Substitutions in a nanobody against an acyl carrier protein

The target is an acyl carrier protein from Actinomycetes, a type of protein that holds growing acyl chains during biosynthesis.

Target sequence: MSPSPVVRTDAAGIADWLHGRIAAFADLAPDSFTDEARFTDLGFTSVYALVLCGEIEDTFGIEVEPNMIWDYPTVRELAAALAELP

Starting nanobody (VHH): EVQLQASGGGFVQPGGSLRLSCAASGYTDGIRQIGWFRQAPGKEREFVSAIRTRGRTRTYYADSVKGRFTISRDNSKNTVYLQMNSLRAEDTATYYCAPITAETARRLGLDFDYWGQGTQVTVSS

Modelled complex:
């Protein structure tokens, strides 16, 4: 049996992590945008979508394709979608 | 520090093929993905393809090259390849390879020495 997880994989935990990564990428204060902000309004590019997919996989073990970033284009939506994956 | 060197460009007729190489010296565990980018004169640099360099092999392609280009890696040689088939005039560009990182994402639209030299691909009849 593995030990208790350190990082939450529910929607709230994923959202908190995503919010922090995106704030760091966009050089934004964490409280300057909400989880409802659209990624395109935060300066996302297709290359950053690839970066984020890799970070998600490394952190949560969840395989994501870049089109998922565009299909769920806010922190709230993406976190909810990732939480539903097996 | 990792250094990436793109090579293998050349002159080719439409419909032809070329294979580009991206050789790493000092390749490290810190690089998750390597990507190919291109810039034609007067245009912004654009993403072409990427491959994961560790773990399971995953590949990604811009829509404009899907089905024509194939990215691959040879970890024994610390080299990533881009096989370019069915080349078109609009594929004419300088091609660059770089790690896929937040810095690369921020600098994609910027025109300065971050990208280094590339390798020229010219598709002309």
């Amino acid at each position: 049996m593995s030990p208790s997880p350190v990082v939450r994989t529910d929607a709230a935990g994923i959202a908190d992590w995503l919010h922090g990564r995106i704030a760091a990428f966009a050089d934004l204060a964490p409280d300057s945008f909400t989880d409802e902000a659209r990624f395109t309004d935060l300066g996302f590019t297709s290359v950053y979508a690839l970066v984020l997919c890799g970070e998600i996989e490394d952190t949560f073990g969840i395989e994501v394709e870049p089109n998922m970033i565009w299909d769920y284009p806010t922190v709230r939506e993406l976190a909810a979608a990732l939480a539903e994956l097996p | 520090e990792v250094q990436l060197q793109a090579s293998g460009g050349g002159f080719v007729q439409p419909g032809g093929s070329l294979r580009l190489s991206c050789a790493a010296s000092g390749y490290t565990d810190g690089i998750r993905q390597i990507g190919w980018f291109r810039q034609a004169p007067g245009k912004e640099r654009e993403f072409v393809s990427a491959i994961r360099t560790r773990g399971r092999t995953r590949t990604y392609y811009a829509d404009s090259v899907k089905g024509r280009f194939t990215i691959s890696r040879d970890n024994s040689k610390n080299t990533v390849y881009l096989q370019m088939n069915s080349l078109r005039a609009e594929d004419t560009a300088t091609y660059y390879c770089a790690p896929i990182t937040a810095e690369t994402a921020r600098r994609l639209g910027l025109d300065f020495d971050y990208w280094g030299q590339g390798t020229q691909v010219t598709v002309s009849s």

Numbering is sequential along each chain, not by an antibody scheme. The target's site is mostly helical, with a hydrophobic part (A24, F25, V47, Y48, L50, V51, P66) and an acidic part (E55, E57, D58 and the loop residues E63 and E65). Initially, the binder's CDR3 and framework cover the former, while arginines from CDR1 and CDR2 face the latter.

All structures and binding changes here are a computer model's predictions, not laboratory observations. Each candidate alters the baseline, meaning the best binder so far, and is compared with it.

1. Q: Would the I100->L candidate be predicted to bind less well than the baseline? A: No, it is predicted to bind better. In CDR3, I100 rests against the target's L50, whereas leucine reaches both L50 and V51. Branching farther from the backbone may suit this hydrophobic surface. The binder's R52 also gains contact with target G54, and its R56 and R58 form salt bridges with target E65 and E57, respectively. L100 joins the baseline.

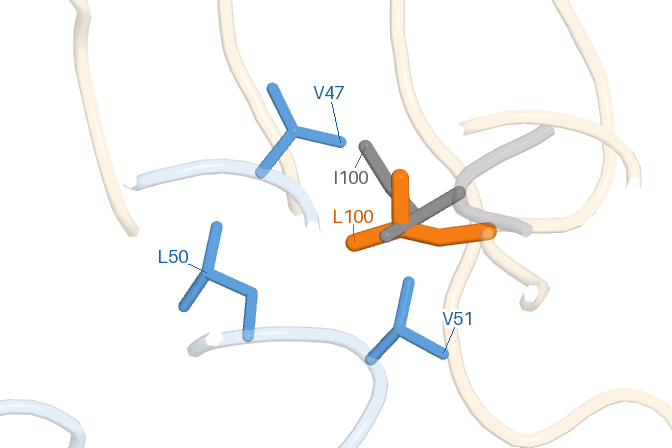
I100->L beside target V47, L50 and V51, with the old side chain gray, the new one orange and target residues blue. Only one of the repeated predictions is pictured each time, with dashes for its possible hydrogen bonds; the text follows the consensus of the predictions, so the two can differ.

2. Q: Tighter or looser predicted binding after R52->K? A: Looser. This CDR2 arginine lies against the target's G54 and E57 and forms salt bridges with E57 and D58. Lysine keeps only the E57 bridge, and the binder's R54 and R56 lose bridges to target D58 and E65. Charge alone seems insufficient, perhaps because arginine's broad guanidinium group spans neighboring carboxylates more readily. R52 stays.

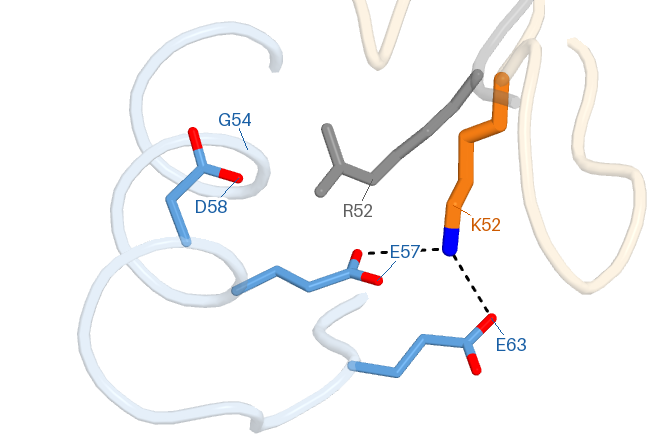
R52->K with target G54, E57, D58 and E63.

3. Q: In what direction, if any, would R32->P move predicted binding? A: It stays about level. The CDR1 arginine's salt bridge to target D58 gives way to simple contact between proline and the same residue. That bridge apparently contributes little, or proline compensates for its loss. The baseline is unchanged.

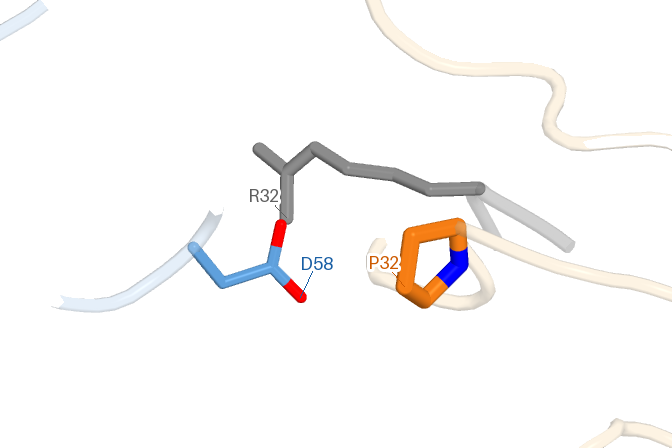
R32->P next to target D58.

4. Q: Does the A102->R candidate lose affinity in the model? A: Yes, predicted affinity falls. The small CDR3 alanine only grazes the target's F25, V51 and E55. Arginine makes fuller contact with F25 but brings a positive charge near target R21, and the binder's R56 loses its bridge to target E65. Repulsion plausibly outweighs the added contact. A102 stays.

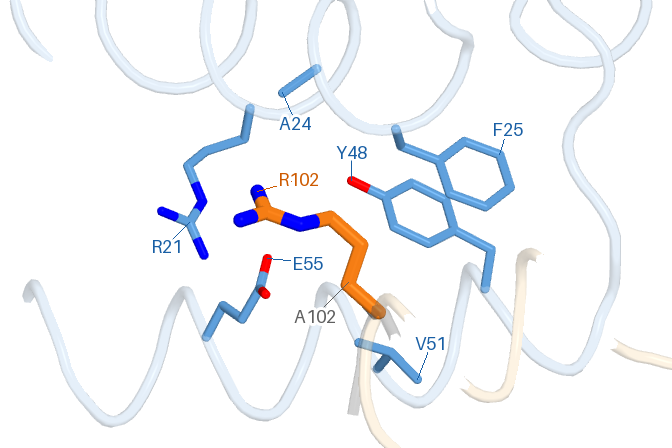
A102->R among target R21, A24, F25, Y48, V51 and E55.

5. Q: Is R32->K + Q33->R predicted to strengthen or weaken binding? A: It is predicted to strengthen it. In CDR1, K32 only brushes target D58, where R32 has a salt bridge. Q33 lightly touches target L50, V51 and G54, whereas R33 lies against G54, hydrogen-bonds to its backbone and bridges to E57 and D58. The binder's R52 gains a bridge to target E63 while leaving G54 and D58, and binder R54 also lets go of D58. The charge pairing is thus rearranged, but this candidate cannot separate the two substitutions' effects. Both join the baseline.

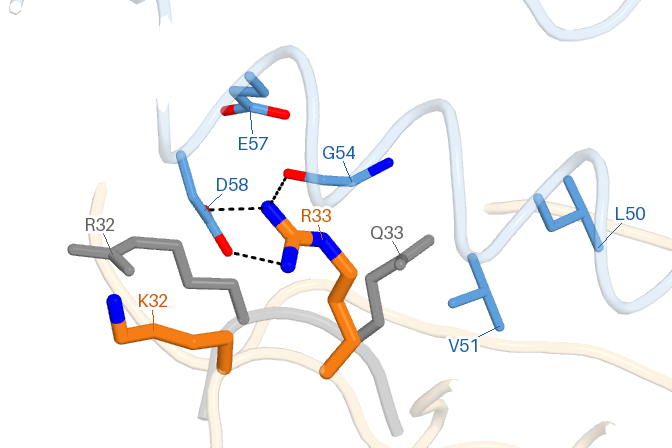
R32->K + Q33->R with target L50, V51, G54, E57 and D58.

6. Q: Could you tell me whether T57->V improves predicted affinity? A: No, it holds roughly steady. Neither threonine nor the similarly shaped valine makes lasting target contact from this CDR2 position, so the hydroxyl seems dispensable. The binder's A102 gains contact with target F25, without evident benefit. T57 stays.

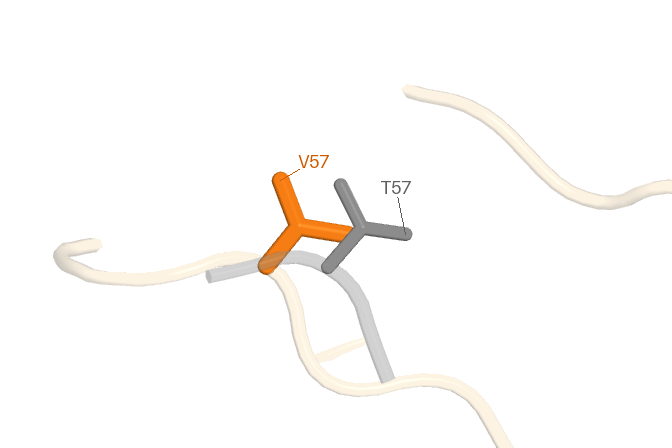
T57->V, with no target residue close enough to be drawn.

7. Q: Would the L108->F candidate be expected to bind less well than the baseline? A: Yes, less well. Both side chains at this CDR3 position touch target V47, so the ring finds no new partner. The binder's Y60 gains contact with target E57, while its R52 loses the bridge to target E63. The bulkier ring may shift the fit, though the contacts do not settle the cause. L108 stays.

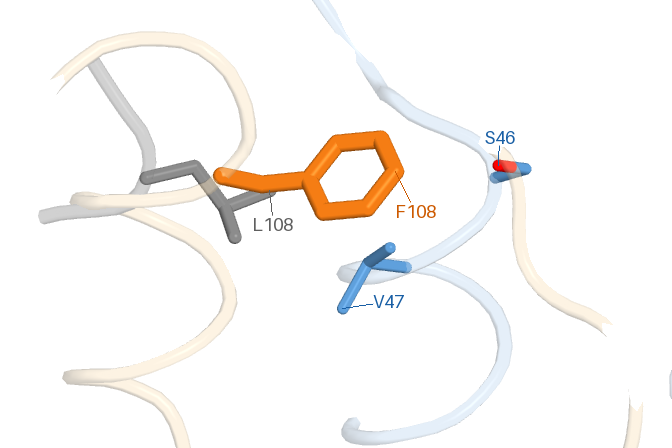
L108->F beside target S46 and V47.

8. Q: Tighter or looser modelled binding after R56->I + R106->L? A: Much looser. In CDR2, I56 loses arginine's salt bridge to target E63 and finds no stable replacement. In CDR3, L106 still touches target F25, as R106 does. The binder's R52 also loses E63, and contact with F25 passes from binder A105 to A102. Removing positive charge opposite an acidic target is a plausible cost, but either substitution, or both, could be responsible. Neither is kept.

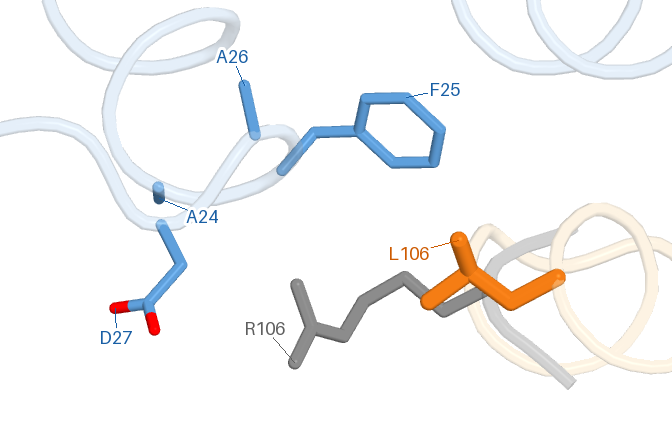
R106->L with target A24, F25, A26 and D27.

9. Q: In what direction, if any, would R33->L move computed binding? A: Sharply downward. Leucine touches target L50 but gives up arginine's hold on G54, E57 and D58. The binder's R52 switches from target E63 to D58. In CDR3, L100 and A105 lose contact with target V51 and F25, while A102 and R106 gain it with F25 and Y48. Hydrophobic contact appears a poor substitute for the polar network. R33 stays.

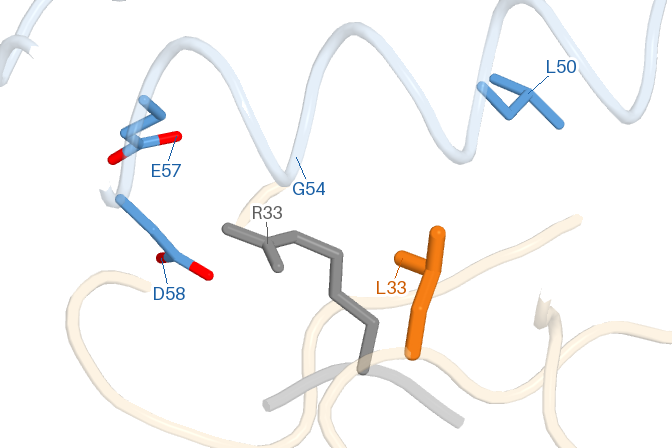
R33->L with target L50, G54, E57 and D58.

10. Q: Does the R58->L candidate lose predicted affinity? A: Yes, it does. This CDR2 arginine lies against target E63 and forms salt bridges with E57 and E65. Leucine preserves the E63 contact but cannot pair with carboxylates, which probably explains the drop. R58 stays.

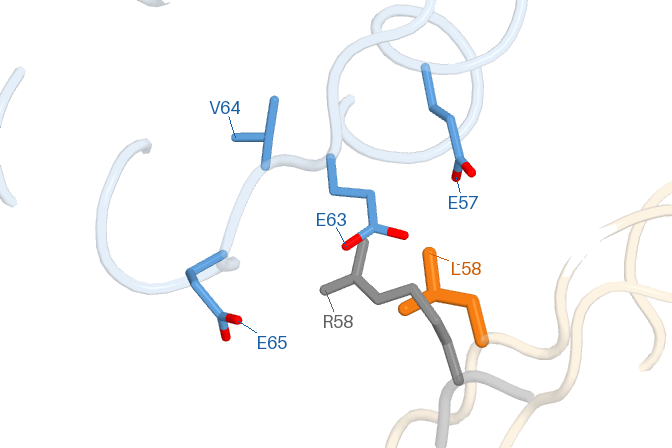
R58->L among target E57, E63, V64 and E65.

11. Q: Is R106->W predicted to strengthen or weaken binding? A: It is predicted to weaken it greatly. Arginine rests against target F25, whereas tryptophan loses that contact and only skims Y48. The binder's R52 also loses its bridge to target E63. An aromatic partner for phenylalanine is chemically reasonable, but the rigid indole may not fit where a flexible chain does. R106 stays.

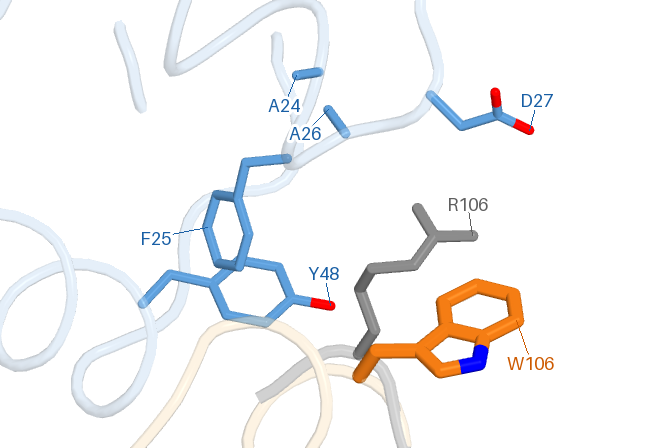
R106->W with target A24, F25, A26, D27 and Y48.

12. Q: Could you say whether R33->Y improves modelled affinity? A: No, it drops steeply. Tyrosine makes no lasting target contact, forfeiting the hydrogen bond to target G54 and the bridges to E57 and D58. The binder's K32 now pairs with D58 and its L100 gains contact with target L50, but these evidently fall short. A hydroxyl on a neutral ring seems unable to replace arginine's charged tip. R33 stays.

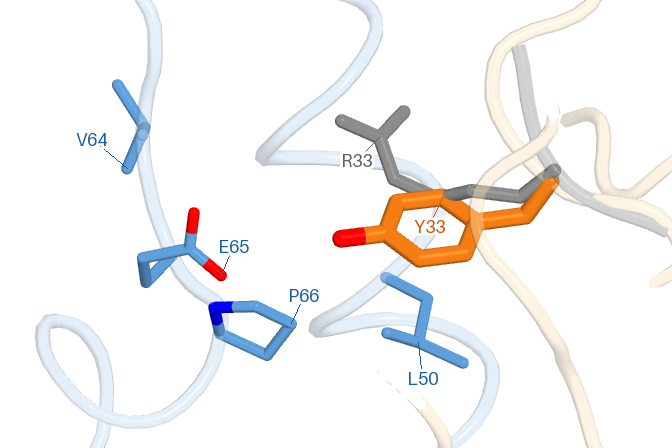
R33->Y with target L50, V64, E65 and P66, the old binder laid onto the new pose.

13. Q: Would the R58->S candidate be predicted to bind less well than the baseline? A: Yes, less well. Serine hydrogen-bonds to target E65 but loses the salt bridges and the E63 contact. The binder's R33 and R52 now hydrogen-bond to the backbone of target V64, and its K32 pairs with target D58. Meanwhile R33 loses its D58 bridge and close fit against G54, and L100 leaves target V51. With leucine also falling short, this position appears to need reach and positive charge. R58 stays.

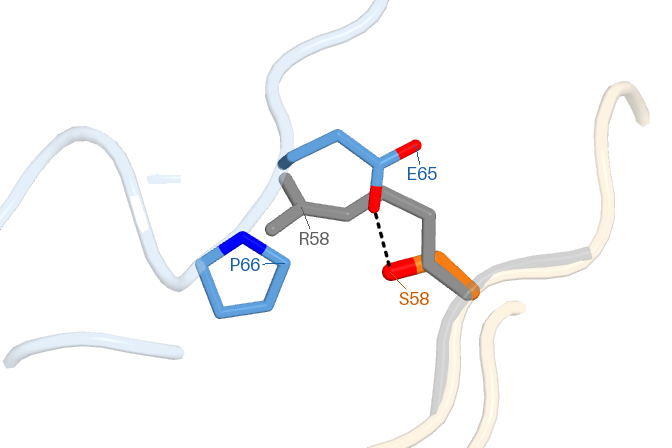
R58->S with target E65 and P66, the old binder laid onto the new pose.

14. Q: Tighter or looser predicted binding after A102->L? A: Neither, really. Leucine turns alanine's glancing contacts into firm ones with target A24 and F25, and the binder's R106 gains a hydrogen bond to the A24 backbone. However, binder A105 and R106 both lose their fit against F25, so gains and losses may cancel. Tolerance of leucine suggests that arginine's problem here is charge more than bulk. A102 stays.

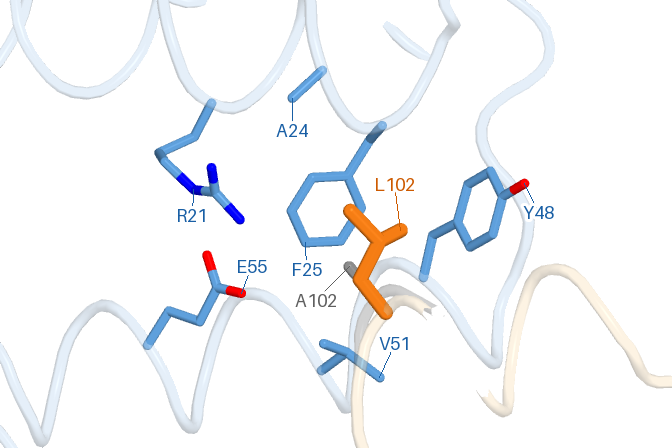
A102->L among target R21, A24, F25, Y48, V51 and E55.

15. Q: In what direction, if any, would I31->L move predicted binding? A: Upward. Neither residue at this CDR1 position makes sustained contact with the target, so the contacts do not explain the gain. An effect on the shape of the loop carrying R33 is possible but speculative. L31 joins the baseline.

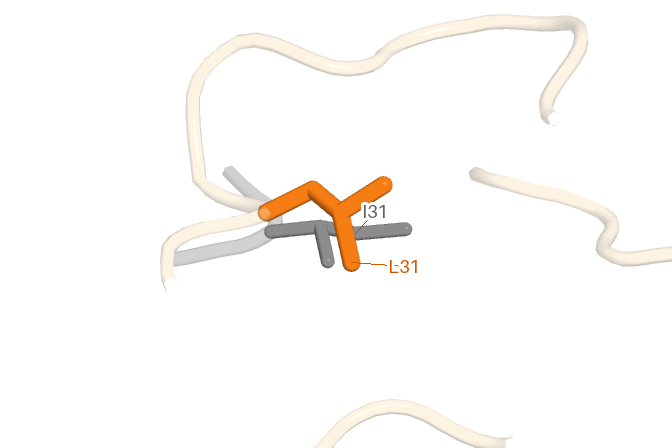
I31->L, with no target residue near enough to be drawn.

16. Q: Does the R33->I candidate lose computed affinity? A: Yes, by a large margin. The model cannot place this binder reliably, so no new contacts can be described. Like leucine and tyrosine, isoleucine lacks the charge that pairs with target E57 and D58, a likely shared cause. R33 stays.

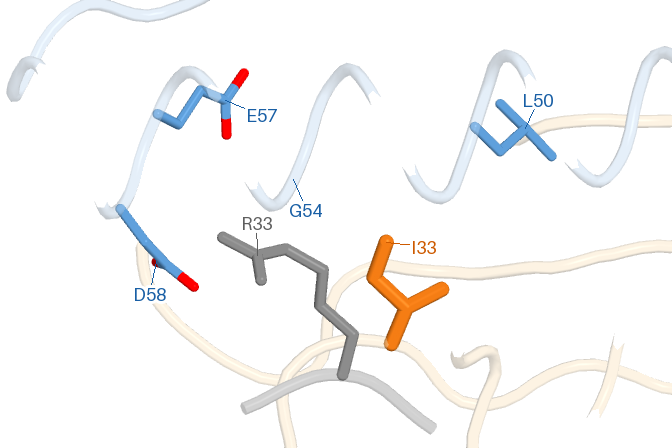
R33->I with target L50, G54, E57 and D58.

The best design overall carries I31->L + R32->K + Q33->R + I100->L. It is predicted to bind far better than the starting nanobody, with moderate confidence in its modelled interface.

Final sequence: EVQLQASGGGFVQPGGSLRLSCAASGYTDGLKRIGWFRQAPGKEREFVSAIRTRGRTRTYYADSVKGRFTISRDNSKNTVYLQMNSLRAEDTATYYCAPLTAETARRLGLDFDYWGQGTQVTVSS

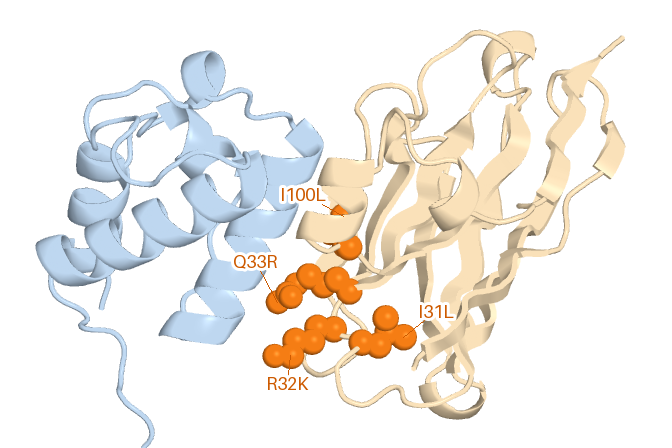
The whole final complex, with the target pale blue, the binder pale orange and side chains that differ from the start as orange spheres.

Against the target's acidic patch, the predictions favor arginines. Binder R33 engages target G54, E57 and D58, and every replacement tried is heavily penalized. Binder R52 pairs with target E57 and E63, and binder R58 with E57 and E65. Binder R56 also reaches E63, though it is never tested alone.

Against the hydrophobic patch, the predictions favor moderately sized side chains: binder L100 on target V51, L108 on V47, and a small or aliphatic residue at 102. Binder R106 lies against target F25. The binder's A105, F47 and Y60 complete the cover but remain untested. Away from the contacts, leucine is preferred at binder position 31, while positions 32 and 57 show some tolerance.

The predictions argue against neutral residues at binder positions 33 and 58, lysine at 52, arginine at 102 near the target's R21, tryptophan at 106 and phenylalanine at 108.